Biochemist: The target is a carboxypeptidase regulatory-like domain-containing protein from Laceyella.

Target sequence: MMRTPTPLILLLCCLLSACGGTAETANPHPSAMPEQASPPKALTDVSGQVLDQLGNPLPGVIVTPIPTGSHPVALPRIVRYTDANGKFTWPVPPGTYDFTFQCNGYLGQRISVDTTKTKAPITVRLMPAK

Starting minibinder: GEILYRKETDNYKIYIVRFRDDNGKIHTVKIIIDKTKNPPDLFILDKDGNLVDKDLAYKFYQYVYPFINQ

Predicted starting complex, target first:
Amino acid sequence: MMRTPTPLILLLCCLLSACGGTAETANPHPSAMPEQASPPKALTDVSGQVLDQLGNPLPGVIVTPIPTGSHPVALPRIVRYTDANGKFTWPVPPGTYDFTFQCNGYLGQRISVDTTKTKAPITVRLMPAK
Amino acid sequence: GEILYRKETDNYKIYIVRFRDDNGKIHTVKIIIDKTKNPPDLFILDKDGNLVDKDLAYKFYQYVYPFINQ
Repeated sequence: MMRTPTPLILLLCCLLSACGGTAETANPHPSAMPEQASPPKALTDVSGQVLDQLGNPLPGVIVTPIPTGSHPVALPRIVRYTDANGKFTWPVPPGTYDFTFQCNGYLGQRISVDTTKTKAPITVRLMPAK
Repeated sequence: GEILYRKETDNYKIYIVRFRDDNGKIHTVKIIIDKTKNPPDLFILDKDGNLVDKDLAYKFYQYVYPFINQ
């Protein structure tokens, strides 16, 4: 009986093994990119506050950036939550995103953000599911 | 920082990147991008092949994203 669990972690392990065994076959990188060309990168903070419809802060809201556009950036799979005051900060590469907001007992929200145009903190209001 | 290794298949991009953090410490990490997802999933692994924890992944991402989102 063969069991084939297909979690992404198993695929990553296979890639790691192949990468470890064949890493020397990769194309050589040109040295046109000196270390000075990669200063500490300016991720931009998308910040805000999540409130209920009465204006009370909602802690524990899951805030998820979804990169958008024709060539969306790759982001690490990290879960971030609003703090006790309903506040969040998401550092992301400059670009366009749909931020989703999910909280048990509330209808989800999705807000489009262009980090080159939106510089102020976002205020998000969630409506109760019932 | 600099790319030490790069490989791309139809489904994945794989990098090994070396960078210096704000404290001057040198790090080498492996990065796997799963292109089968939209948006793609990104995983950061230490030298032993283990996923770094979420806080460390966040710190490392800010140093590596310019090399891997091209």

Structural biologist: All structures here are computer models, and the binding effects are predicted from them, not measured.

Biochemist: Binder K30, on strand 3, rests against target L16. Does K30->L improve complementarity?

Structural biologist: No, predicted binding is about unchanged, so K30 stays. The leucine meets target L12 as the binder shifts, while binder P40 and D41 stop packing against target A74 and R77.

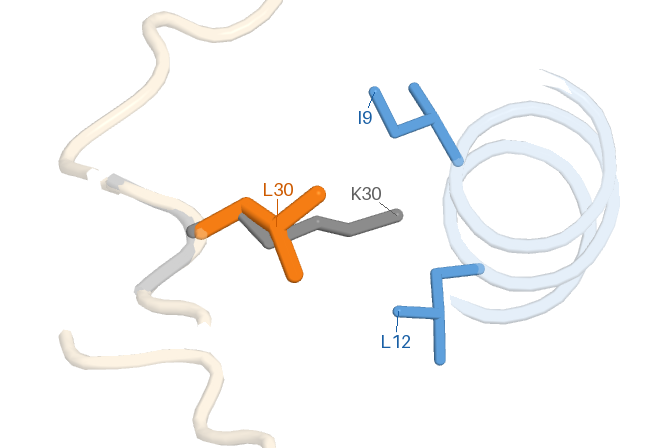
K30->L near target I9 and L12, with the old side chain overlaid in gray, the new in orange and the target in blue. Only one of the repeated predictions is pictured each time, with dashes for its possible hydrogen bonds; the text goes by what most predictions agree on, which may be fewer bonds.

Biochemist: On the binder's helix, K54 grazes target I78 and F67 has no lasting contact. What is the net effect of K54->S with F67->L?

Structural biologist: A large predicted gain, making this the baseline. S54 hydrogen-bonds to the backbone of target V79. Binder A57 reaches target I78, and binder P39 and P40 reach target P72. A small serine may let the helix settle closer, though neither mutation is tested alone.

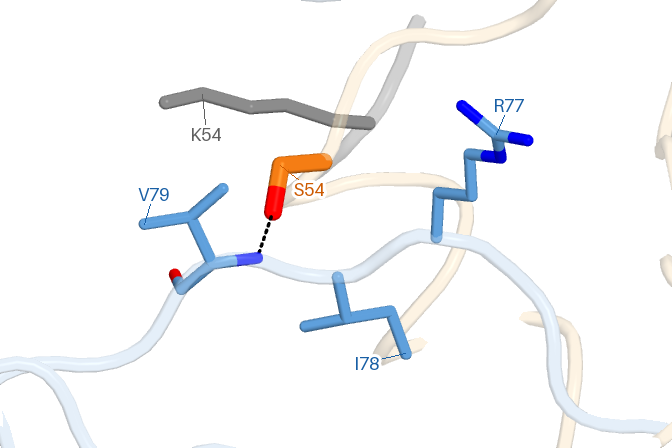
K54->S beside target R77, I78 and V79.

Biochemist: Binder S54 has that bond, R20 on strand 2 touches target E35, and loop residue P40 lies against target P72, V73 and A74. Is binding better with R20->N, P40->L and S54->W?

Structural biologist: No, it is predicted to be far worse, with no reliable placement of the binder. Losing proline's rigidity or replacing serine with a bulky ring could be responsible.

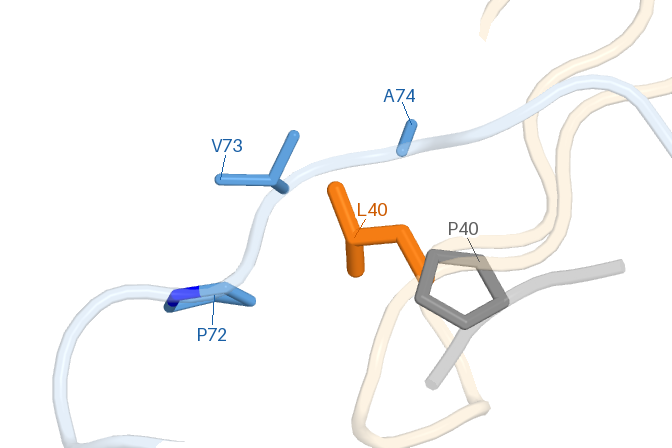
P40->L with target P72, V73 and A74.

Biochemist: Binder loop residue N11 makes no consistent target contact. Is complex formation favoured or disfavoured by N11->D?

Structural biologist: Favoured in the prediction, so D11 joins the baseline. The pose adjusts and binder Y65 gains target K41, but D11 itself doesn't engage the target, leaving the cause unclear.

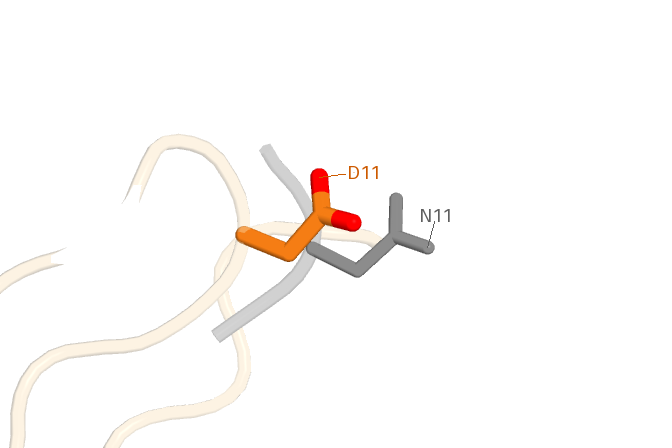
N11->D, with no target residue close enough to show.

Biochemist: F60, on the binder's helix, also lacks a stable target partner. Does F60->Y improve the fit?

Structural biologist: No, modelled binding is about the same, and the baseline stands. The tyrosine finds no partner either, although binder I33 settles against target A74.

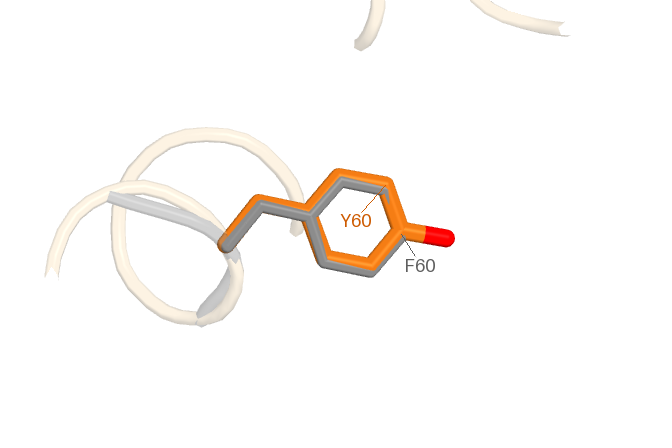
F60->Y overlaid, with no target residue in range.

Biochemist: Binder helix residue Y61 nestles among target L43, L75, P76, I78 and P93, and hydrogen-bonds to the A74 backbone. What is the net effect of Y61->M?

Structural biologist: A large predicted loss. Methionine keeps only P76 and I78. Binder Y65 takes over the backbone bond, but binder Y58 loses target I78 and its hydrogen bond to target R80. In this setting, the ring seems to fill the hydrophobic patch better.

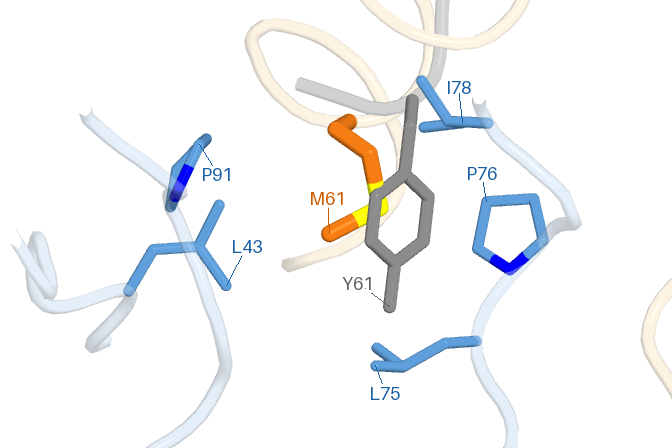
Y61->M overlaid among target L43, L75, P76, I78 and P91.

Biochemist: Its neighbour Q62 only brushes target L43. Does the binder do better with Q62->K?

Structural biologist: No, far worse by prediction, and no dependable complex emerges. So faint a contact doesn't explain that.

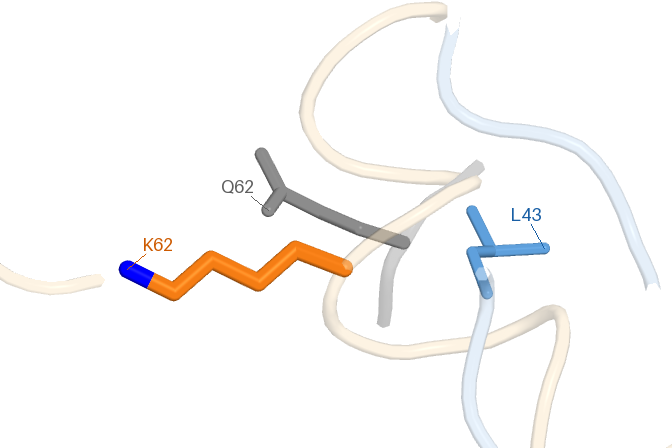
Q62->K on the baseline pose, near target L43.

Biochemist: Binder I33, on strand 3, skims target A74. On the helix, Y58 contacts target I78, R80 and P91, and Y65 contacts target K41, A42, L43 and P93. Do I33->V, Y58->F and Y65->H favour the complex?

Structural biologist: They strongly disfavour it in the model. V33 still skims A74, H65 loses A42, and F58 loses R80, hydrogen bond included. The missing hydroxyl at 58 may matter, but the effects can't be separated.

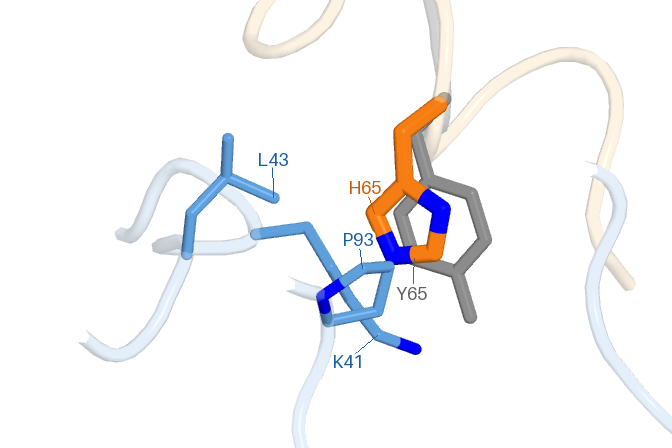
Y65->H overlaid beside target K41, L43 and P93.

Biochemist: Binder L45, on strand 4, has no persistent target contact. Does L45->Y improve complementarity?

Structural biologist: No, predicted binding worsens sharply, and the pose becomes uncertain. Contacts offer no explanation; perhaps the larger ring disturbs the binder's own packing.

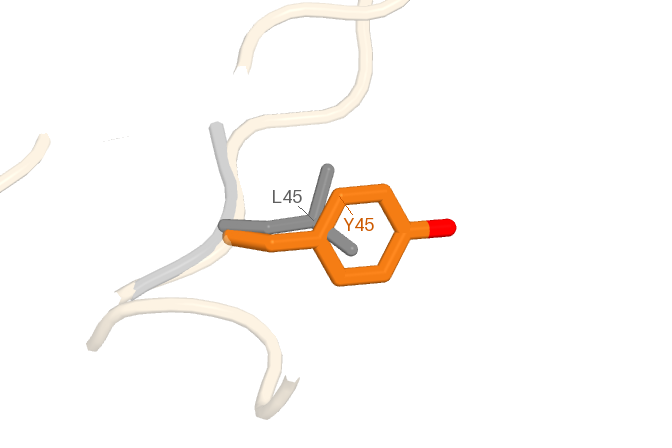
L45->Y on the baseline pose, with no target residue nearby.

Biochemist: What is the net effect of pairing L45->Y, off the interface, with Q62->K, at the fringe by target L43?

Structural biologist: A large computed loss, again without a trustworthy pose. Neither mutation appears to compensate for the other.

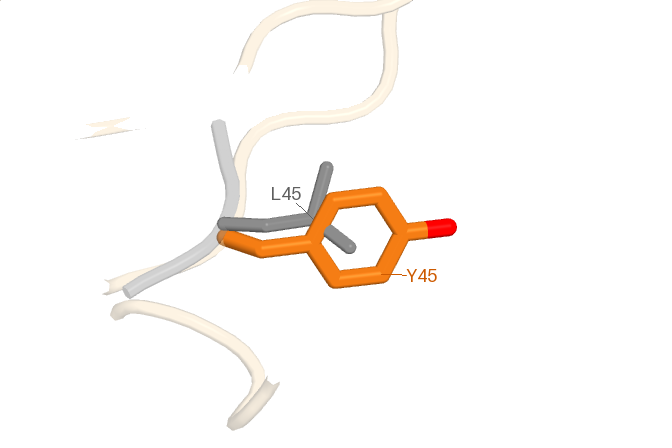
L45->Y from the double mutant on the baseline pose, with no target residue nearby.

Biochemist: Is binding better if L45->Y and Q62->K are joined by Y61->M, replacing the ring that bonds to target A74?

Structural biologist: No, it is expected to be far worse than the baseline. This mutant can't be placed reliably, consistent with each mutation's separate harm.

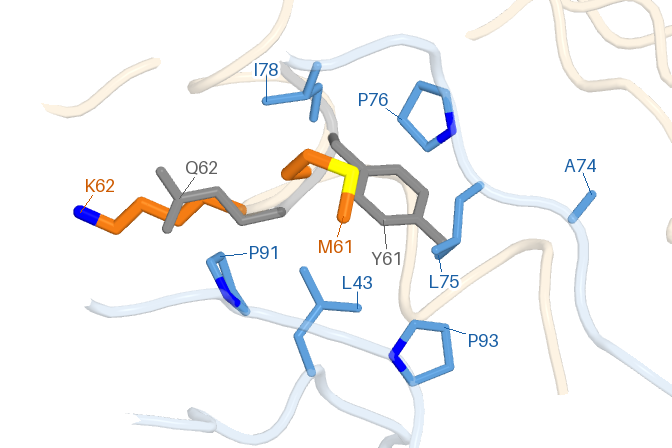
Y61->M and Q62->K on the baseline pose, near target L43, A74, P76 and I78.

Biochemist: Take the binder's noncontacting F60, closely packed Y61 and peripheral Q62 together. Is the complex favoured or disfavoured by F60->Y, Y61->M and Q62->K?

Structural biologist: Favoured, the prediction says, and all three enter the baseline. M61 touches target L43, P76 and I78, K62 grazes L43, and Y60 remains unengaged. Binder Y65 leaves target K41 and A42 for P76 and a hydrogen bond to the A74 backbone. That bond also appears with Y61->M alone, so it can't be the whole explanation. The mutations seem to depend on one another, since none helps singly.

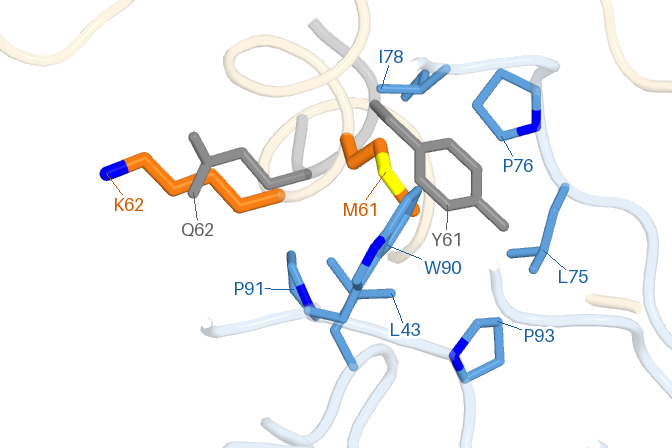
Y61->M and Q62->K with target L43, P76, I78 and P93.

Biochemist: Binder S54 now touches target I78 and bonds to V79, Y58 lies against target I78, R80 and P91, and K62 skims target L43. Do S54->V, Y58->R and K62->V improve the fit?

Structural biologist: No, predicted binding falls steeply, with no convincing pose. Valine lacks serine's hydroxyl, and arginine might repel target R80; either could contribute.

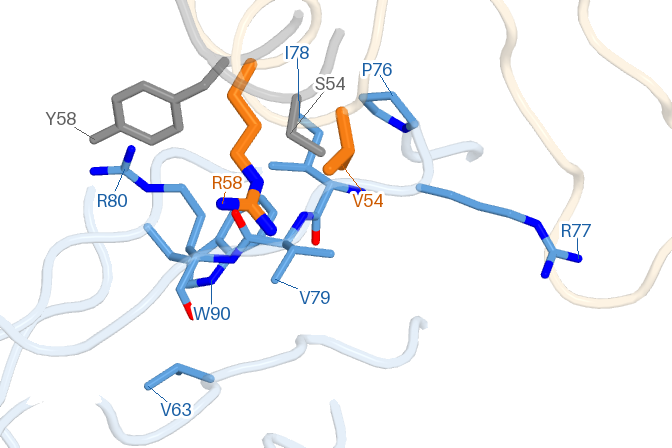
Y58->R and S54->V on the baseline pose, near target I78, V79 and R80.

Biochemist: Binder loop residue N38 brushes target P72. Binder L42, on strand 4, covers target A74, L75 and P76, bonding backbone to backbone with L75. What is the net effect of N38->D and L42->V, plus Y58->I beside target R80?

Structural biologist: A large predicted loss, leaving the placement unresolved. Smaller, beta-branched side chains may weaken the strand and helix contacts together.

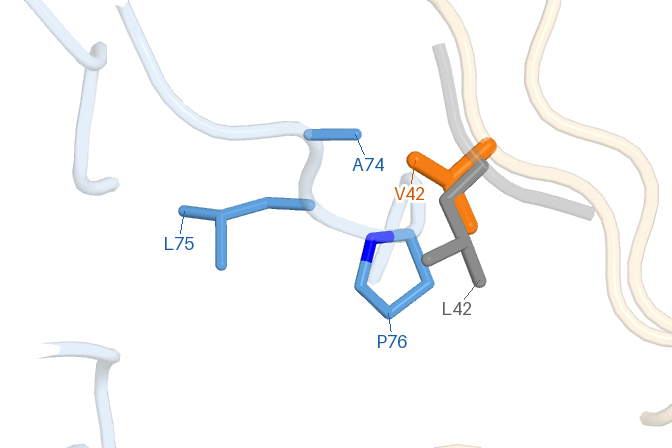
L42->V on the baseline pose, beside target A74, L75 and P76.

Biochemist: Does the binder hold that same target loop better with L42->V alone?

Structural biologist: No, modelled binding is far worse. Valine touches the same residues, but the backbone bond disappears, and binder P40 loses target P72 and V73. Leucine's reach and shape probably keep the backbones aligned.

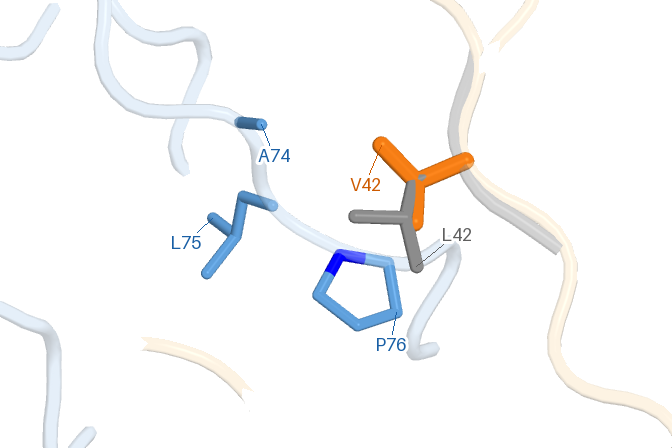
L42->V overlaid in the new pose, with target A74, L75 and P76.

Biochemist: Binder D41, on strand 4, forms a salt bridge with target R77. On the helix, M61 contacts target L43, P76 and I78, and P66 contacts target A42. Do D41->E, M61->Y and P66->E favour the complex?

Structural biologist: It is predicted to be disfavoured, so the baseline holds. E41 and Y61 keep those partners, but E66 only grazes target K41 and A42. Binder Y65 returns to those residues, giving up target P76 and the A74 bond. That rearrangement may be the cost, though no single mutation can be blamed.

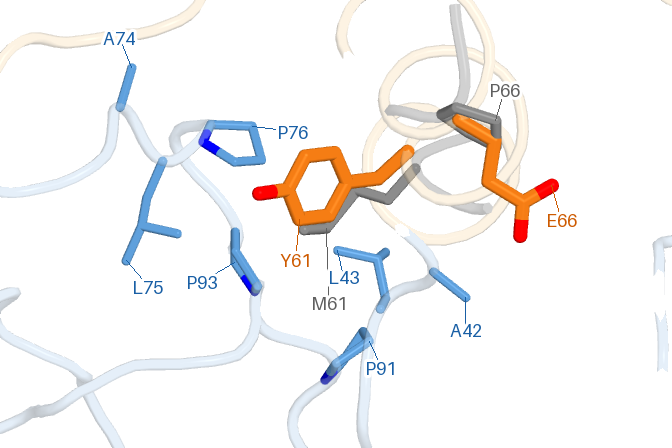
M61->Y and P66->E overlaid near target A42, L43, A74 and P76.

Biochemist: Which design comes out best overall?

Structural biologist: The one carrying N11->D, K54->S, F60->Y, Y61->M, Q62->K and F67->L. It is predicted to bind far better than the start, with a confidently modelled interface.

Final sequence: GEILYRKETDDYKIYIVRFRDDNGKIHTVKIIIDKTKNPPDLFILDKDGNLVDSDLAYKYMKYVYPLINQ

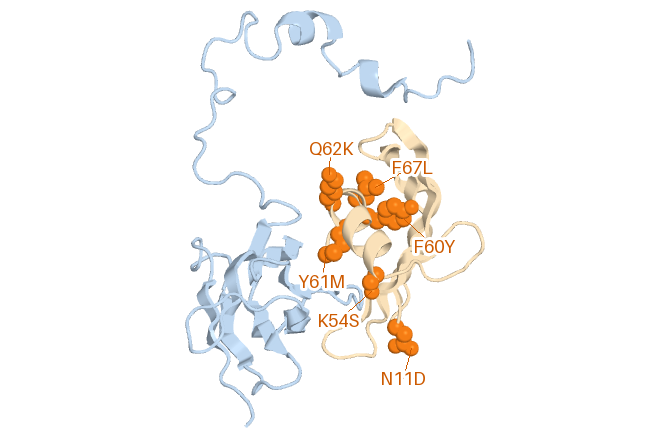
The final complex, with the target pale blue, the binder pale orange and the mutated side chains as orange spheres.

Biochemist: What does this target want from a binder?

Structural biologist: The predictions favour hydrophobic packing along target P72 to I78, secured by hydrogen bonds to the target's backbone. Binder P39 and P40 cover the start of that stretch, an acidic residue at 41 pairs with target R77, and leucine at 42 supports the backbone pairing. On the binder's helix, they favour a small hydrogen-bonding serine at 54 and tyrosines at 58 and 65, although that evidence comes from combined mutations. Position 61 needs a hydrophobic side chain facing target L43, P76 and I78, with methionine helping only alongside Y60 and K62. Aspartate at 11 helps without direct contact.

In the binder, the predictions argue against valine at 42, tyrosine at 45, and Y61->M or Q62->K alone. Every combination replacing Y58 also fares far worse in the models.